Side-chain requirements for a minibinder against a flagellar hook basal-body protein

The target is a flagellar hook basal-body protein from a Deltaproteobacteria bacterium, possibly a single domain of it: MRIGYYEAALGSMQQLIREDVNANNLANAGTIGFKKTRIEFTDFLAMRSKTDLKAGPVHKTGAPLDLAIVGKGFFAVETPDGTLYTRAGNFSIDSEGTLVNSDGYPVLSSGGNVILPNQYVSIQPDGKIIDGKRVLGELQIVYFGKPEELVPVGGTYFKNDPDTNPSMTAEDFEILQGSIEESNVNIVSEIVQLIDTLRTFEAQQHSLKFFDQMNANVIEKTV

The starting design is a 93-residue helical minibinder: SYLERELERLKRRAAEEIRELKRIVRESKQPILIENLQFLIEILQVLQERFAEAEAMGMADEELEKFLNHAEEAIDLVERIRKLNVEIWANKN

Modelled complex:
């Protein structure tokens, strides 16, 4: 193999690795409820991205309208483009008492929007919202027959096509009040991937050194 | 704390390695050496962003310790690869 061809192949591999290491995962590691994207190889060297829906760690904040879902399911929010789904549970109330997410979109209950008298309501593990003995509503926690087919539509939001991907009421969940789900970008696994990359690169440099030594008897120069 | 001091130590180590890599890149005329060391700089810059994230996230001590151990291994590897690349391309002059 000519050294020039090896150098071009190495440069192409470095670029693919840079894109994998620096992908949108980095920009969103601190984003509440973010689900990372992986590059997967299909049919030999074909590549595609896929959303990784693995749960992120749960972090206690103490804020009464920070909610985390433990288990399966998504919060539902109402937007101008229809109902969207998210794992991000950093909620607040607006000036009208509507439970809203960080973008100001209403968080849905089984009976529509949730109106709260204040932020100090009790959120039960099943999603019921209680003020004293009165049930104010129940959060809509939705799951899907094919969760892998949810389409990311910017931020932490997912869109679903109900014609091809049936929705269902989630059953395997608990709501933790005073907590948020962090990004599922695993910073330790990302560093392990960097290490594997570096070891591969080191091995290739050793091979290049051996190849260059063999070429000492052939009058051929590289740049 | 101990882990905070380790984090700061490794941040300095990564920054020092980036400076050494950049010095070699500025002084070198070997295109392959420049390209390879630029790649290492980019890897260390990603690591620097991971340090900032580790600080912002408030990681549990056990997970932070694992991260720092792996981060040190990555920096050690970069240093080795830098020395190997200098060795390979210095023999061409």

The site is largely helical. The binder's second and third helices cover a hydrophobic strip that includes target Ile187, Ile191, Ile195, Leu198 and Phe201, with charged residues alongside. All structures and binding effects here are computed, and only experiments could confirm them. Each variant is compared with the parent sequence, meaning the best design up to that point.

The first variant is P31K+R80E+N85E. Binder Pro31 has no stable target contact, Arg80 forms a salt bridge with target Glu202, and Asn85 grazes target Gln205. In short, the prediction is far worse, and no reliable binding pose emerges. Placing an acid opposite Glu202 probably turns attraction into repulsion, although the three mutations cannot be separated.

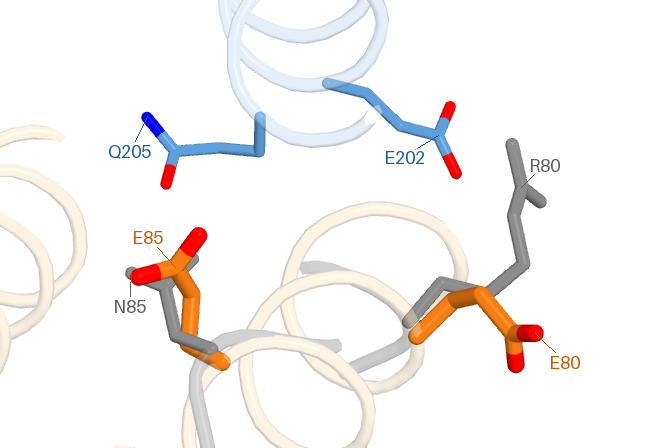
R80E and N85E laid onto the parent's pose near target Glu202 and Gln205, with old side chains gray, new ones orange and target residues blue. Throughout, dashed lines are the polar contacts of just the one model drawn; a bond that most other predictions lack is treated as absent in the text.

In K66E+A90G+K92L, binder Lys66 starts out brushing target Val188, Ala90 has no steady partner, and Lys92 pairs with target Asp212. If tested, this variant should come out about level with the parent sequence. Glu66 packs against Val188, while Gly90 and Leu92 make no lasting contact. The salt bridge from the binder's terminal loop may be too exposed to contribute much.

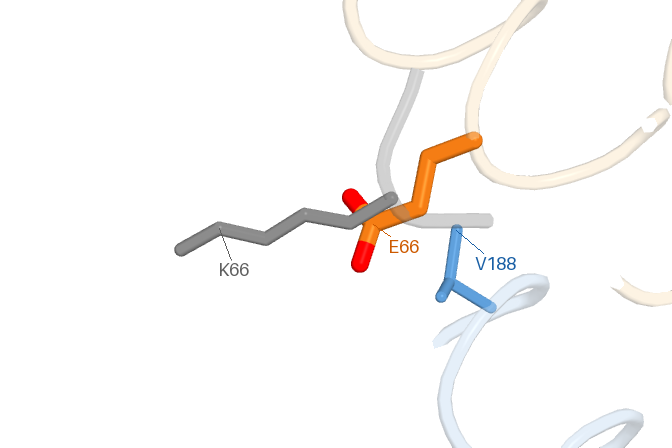
K66E beside target Val188.

K66E is next made alone, reversing the charge at the edge of target Val188. This variant is predicted to bind about as well as the parent sequence. Glu66 again rests on the valine, presumably through its methylene groups, a contact that appears to add little.

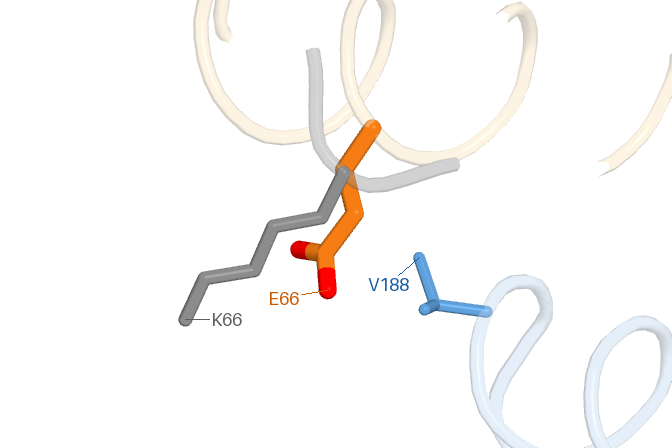
The single mutation K66E with target Val188.

R50L+M57Q+H70L replaces binder Arg50, which lies on target Leu26 and Ile187; Met57, also on Ile187; and His70, on target Ile191, Val192 and Ile195. With these mutations, modelled binding becomes neither tighter nor weaker. Leu50 additionally reaches Ile191, but Gln57 only skims the target, Leu70 loses Val192, and binder Leu77 leaves Ile195. Gains and losses may cancel, and the starting design remains the parent.

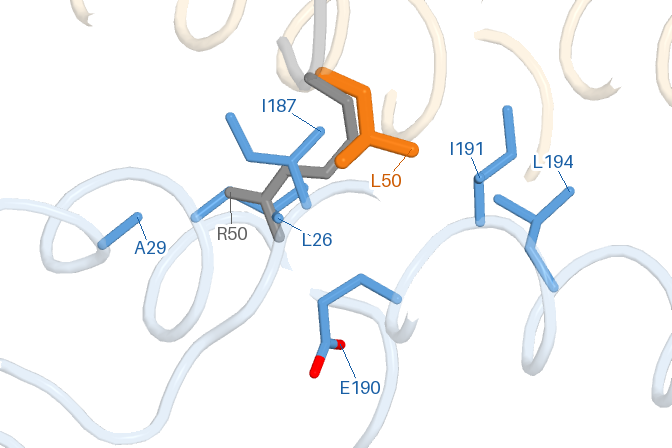
R50L among target Leu26, Ala29, Ile187, Glu190, Ile191 and Leu194.

E6R+L40R+K66E alters binder Glu6, which has no steady target contact in the first helix; Leu40, which packs against target Phe201; and Lys66, beside target Val188. The computed verdict is far better, and this variant becomes the parent sequence. Arg40 forms a salt bridge with target Glu19 and the pose shifts. Binder Phe39 moves from target Gln14 to Leu16, Ile43 meets Glu19, and Asn36 releases Phe201 and Gln205, while binder Glu42 ends up near the like-charged target Asp20. Since Arg6 makes no stable contact and K66E alone is neutral, the new salt bridge is the likeliest cause, though L40R is not isolated here.

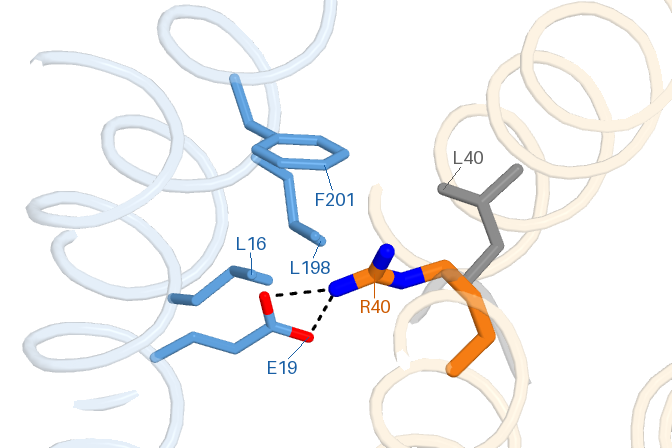
L40R with target Leu16, Glu19, Leu198 and Phe201.

N85L changes a third-helix asparagine that, in the new parent, hydrogen-bonds to target Gln205. In an assay it would be expected to fall behind the parent sequence. Leu85 packs against target Phe201 and Gln205 but has no polar group for the hydrogen bond, and the extra packing apparently does not compensate.

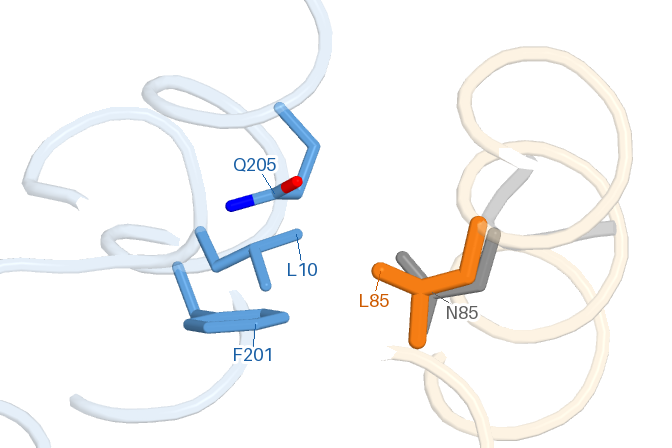
N85L with target Leu10, Phe201 and Gln205.

R50H+E73D+I88E spans the interface. Binder Arg50 now packs on target Leu26 and hydrogen-bonds to its backbone, Glu73 lies on target Ile195 and pairs with Arg199, and Ile88 rests against target Gln205 and Lys209. The variant is a far weaker predicted binder, with no dependable pose. The shorter histidine and aspartate may not reach their partners, and Glu88 puts charge into a packing position. Any of these could be responsible.

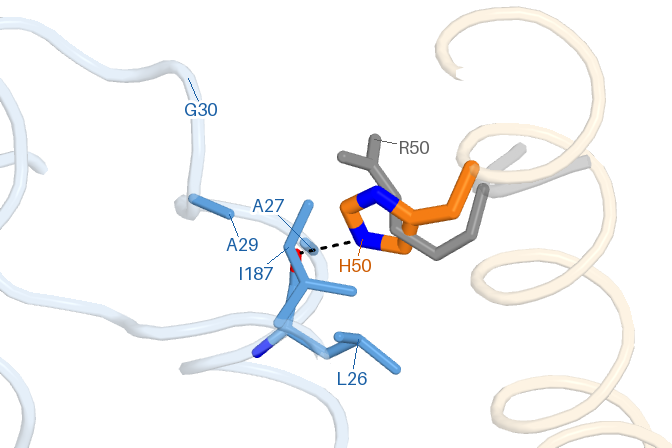
R50H near target Leu26, Ala27, Ala29, Gly30 and Ile187.

L84F enlarges a binder leucine seated against target Gln205 and His206. Once it is introduced, predicted binding weakens. The ring also reaches target Lys209, and the second helix gains some packing, but binder Asn85 and Ile88 lose their hold on Gln205 and Glu87 loses its salt bridge to Lys209. The extra bulk seems to displace neighboring interactions.

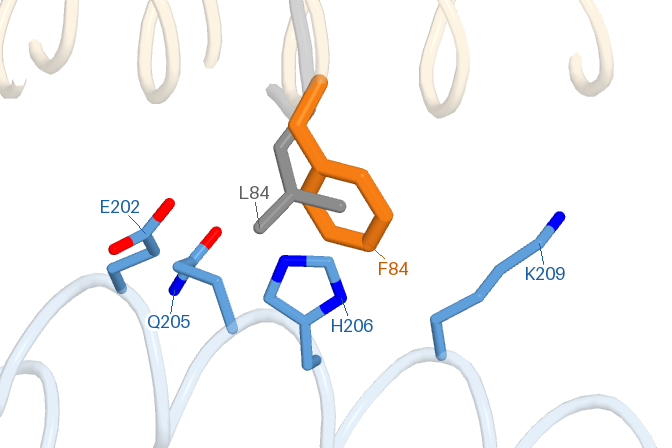
L84F with target Glu202, Gln205, His206 and Lys209.

I81G removes the binder side chain that sits among target Leu198, Phe201 and Glu202. The modelled result, put briefly, is far worse, and the complex cannot be placed with confidence. Glycine probably leaves a cavity in the hydrophobic center of the interface and may also destabilize the third helix.

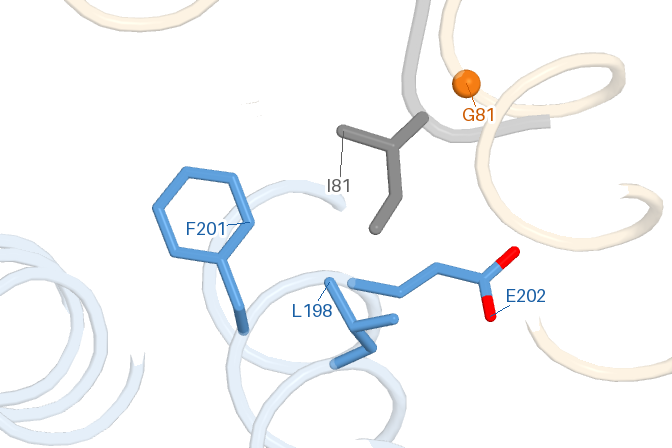
I81G laid onto the parent's pose, with target Leu198, Phe201 and Glu202.

M57Q is now made alone, at a second-helix methionine that has had no steady target contact since the pose shifted. If tested, it should come out ahead of the parent sequence, and it is carried forward. Gln57 makes no stable contact either, so the interface does not explain the gain. A polar side chain may simply suit this position better.

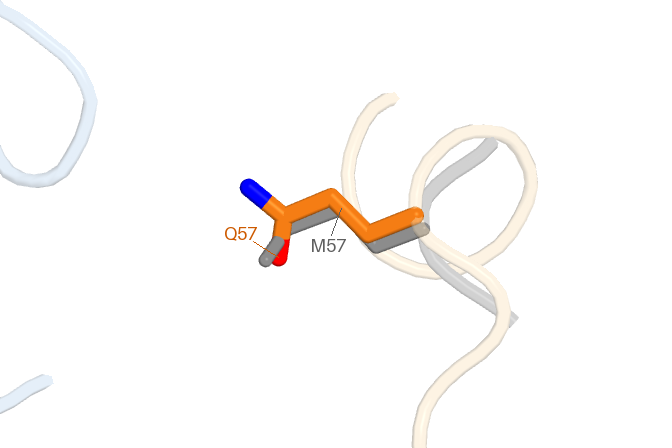
M57Q, with no target residue close enough to be drawn.

R40M replaces the binder arginine paired with target Glu19. Relative to the parent sequence, this variant is computed to be a much weaker binder. Met40 packs against target Leu198, binder Asn36 returns to target Phe201, and binder Phe39 touches target Asp20, but the salt bridge is gone. Both methionine and the original leucine offer hydrophobic packing and fare far worse, which supports the charge pair as the main source of the earlier gain.

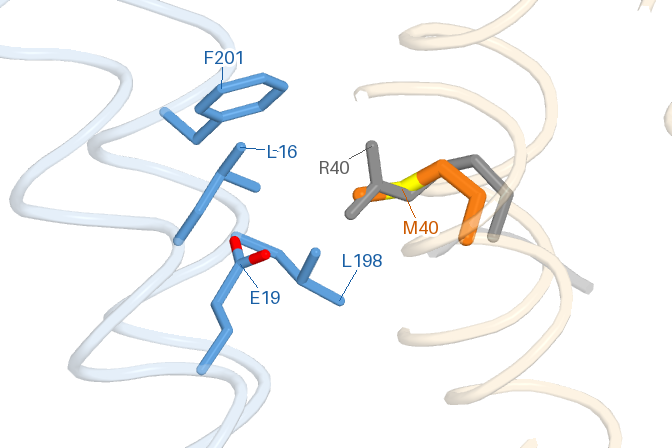
R40M with target Leu16, Glu19, Leu198 and Phe201.

I88S shortens the binder residue lying against target Gln205 and Lys209. With serine in place, the design becomes a far weaker binder in the model. Ser88 holds no steady contact, binder Leu84 and Asn85 both lose Gln205, and binder Phe67 leaves target Ile187, despite new contacts along the second helix. Isoleucine likely anchors this end of the third helix by covering the aliphatic parts of its polar partners.

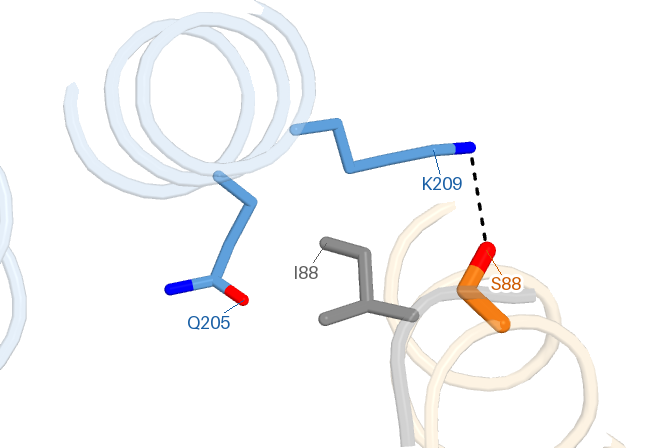
I88S with target Gln205 and Lys209.

E49L mutates a second-helix glutamate that only brushes target Ala27. In a word, the prediction is neutral. Leu49 packs against Ala27 and binder Arg50 picks up target Ile187, but a small hydrophobic contact at the rim probably buries too little surface to matter. The mutation is not retained.

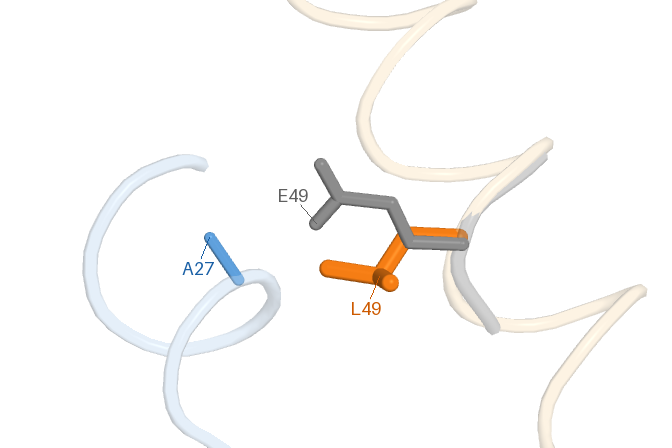
E49L beside target Ala27.

W89F trims a tryptophan near the binder's C-terminus that lightly touches target Tyr5, Gln205 and Leu208. Tested against the parent sequence, it is expected to finish roughly level, and the parent is kept. Phe89 has no lasting target contact, while binder Glu87 adds packing against target Lys209. The tryptophan's glancing contacts appear dispensable.

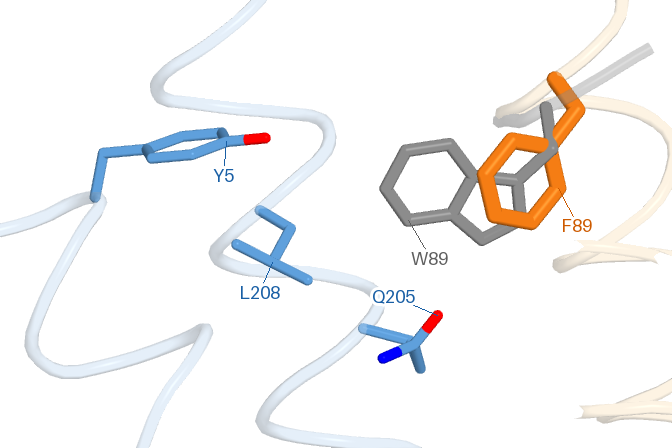
W89F with target Tyr5, Gln205 and Leu208.

E42T+I43L+L84W changes binder Glu42, close to the like-charged target Asp20; Ile43, on target Glu19 and Leu194; and Leu84, on target Gln205 and His206. This variant is a much weaker predicted binder than the parent sequence. Thr42 removes the charge clash but makes no stable contact, Leu43 trades Glu19 for Leu198, and Trp84 trades Gln205 for Lys209. As phenylalanine is also unfavorable at position 84, bulk there is a plausible contributor, though the other mutations may share the cost.

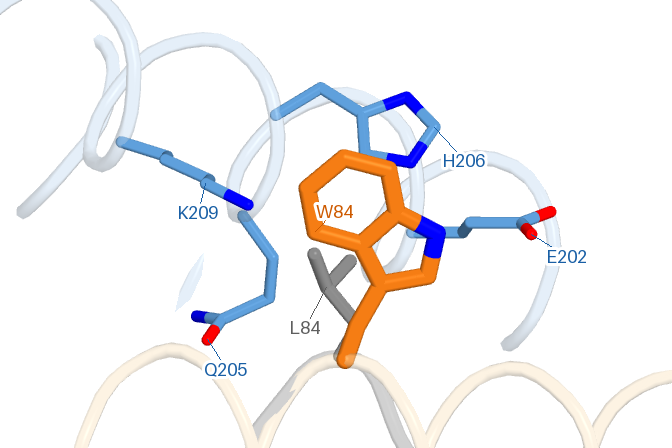
L84W with target Glu202, Gln205, His206 and Lys209.

R50V+E87R+I88Q replaces binder Arg50, which hydrogen-bonds to the backbone of target Leu26 and packs against Leu26 and Ala29; Glu87, paired with target Lys209; and Ile88, on target Gln205 and Lys209. Once these are introduced, computed binding becomes far weaker and no trustworthy pose is found. Valine cannot make the side-chain hydrogen bond, Arg87 would face another positive charge, and Gln88 is again a polar substitute for isoleucine. Their separate effects are unknown.

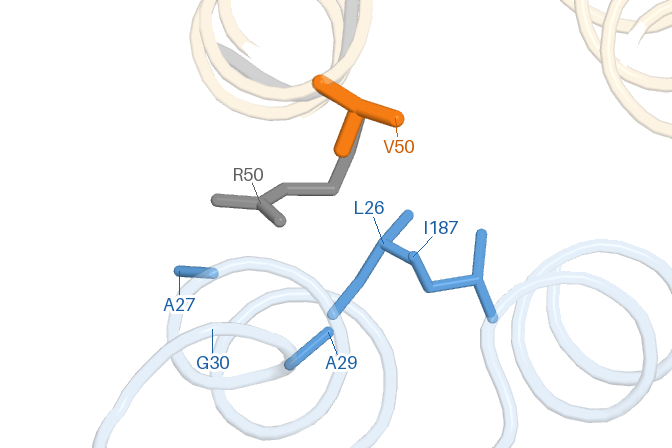
R50V laid onto the parent's pose, with target Leu26, Ala27, Ala29, Gly30 and Ile187.

L47N alters a second-helix leucine in only light contact with target Leu26 and Ile191. Summed up, the predicted effect is far worse, with no well-defined complex. Such slight contacts hardly explain the loss. Asparagine may be poorly tolerated in these nonpolar surroundings, or may disturb the binder's own helix packing.

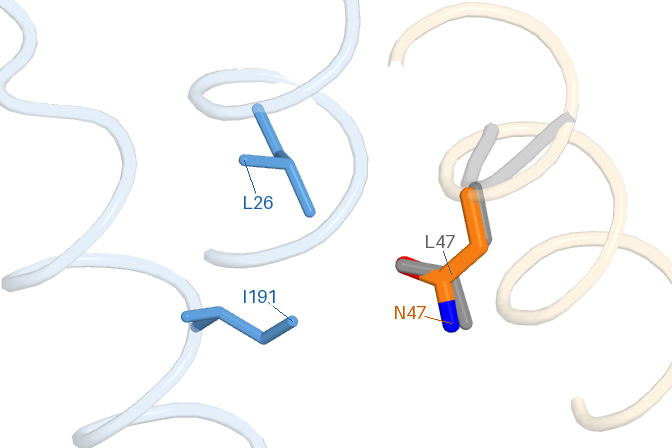
L47N laid onto the parent's pose, with target Leu26 and Ile191.

V46I+A71M+E73K mutates binder Val46, on target Leu26 and Ala27; Ala71, just touching target Ile191; and Glu73, which lies on target Ile195 and pairs with Arg199. If tested, it should trail the parent sequence by a wide margin, and the model yields no reliable pose. Lys73 would confront Arg199 with a like charge, and the larger Ile46 and Met71 may crowd the interface, but no single cause is established.

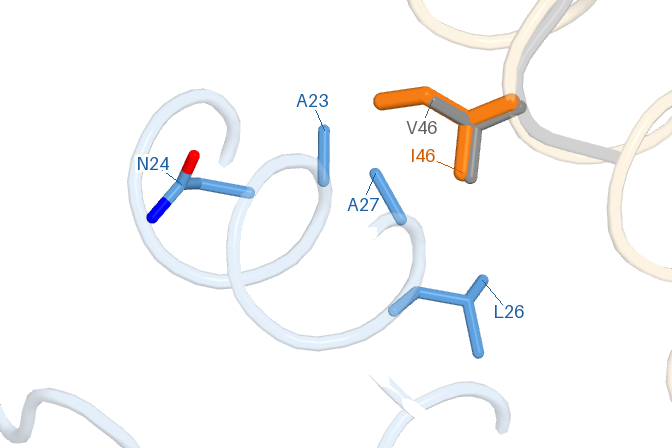
V46I laid onto the parent's pose, with target Ala23, Asn24, Leu26 and Ala27.

The best design overall is E6R+L40R+M57Q+K66E, which has a confidently modelled interface and is predicted to bind far better than the starting design: SYLERRLERLKRRAAEEIRELKRIVRESKQPILIENLQFRIEILQVLQERFAEAEAQGMADEELEEFLNHAEEAIDLVERIRKLNVEIWANKN

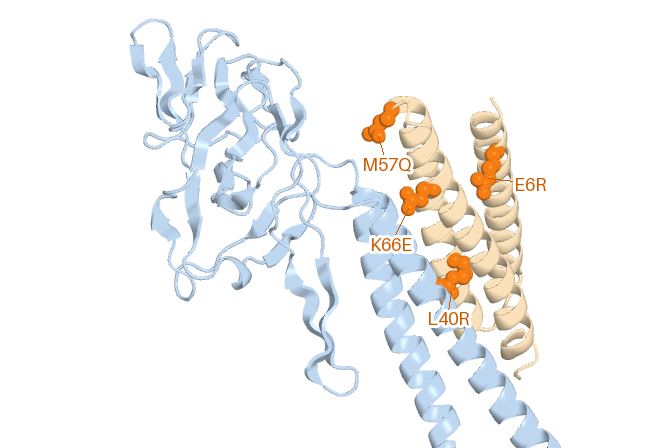
The final complex, with the target pale blue, the binder pale orange and side chains that differ from the start shown as orange spheres.

The predictions favor a hydrophobic center flanked by matched polar groups. The clearest preferences are arginine at binder position 40 to pair with target Glu19, isoleucine at 81 against target Leu198 and Phe201, and a nonpolar leucine at 47. Around target Gln205, they favor leucine at 84, a hydrogen-bonding asparagine at 85 and isoleucine at 88. Binder Phe67, His70 and Leu77 cover the rest of the hydrophobic strip, and glutamine is preferred to methionine at 57.

Evidence from combined mutations alone suggests keeping binder Arg50 at the backbone of target Leu26, and binder Glu73, Arg80 and Glu87 opposite target Arg199, Glu202 and Lys209. Positions 49, 66, 89 and 92 appear tolerant. The predictions argue against reversing those charge pairs, placing aromatic rings at 84, putting small or polar residues at 47, 81 or 88, and exchanging the polar interactions at 40 and 85 for hydrophobic contact.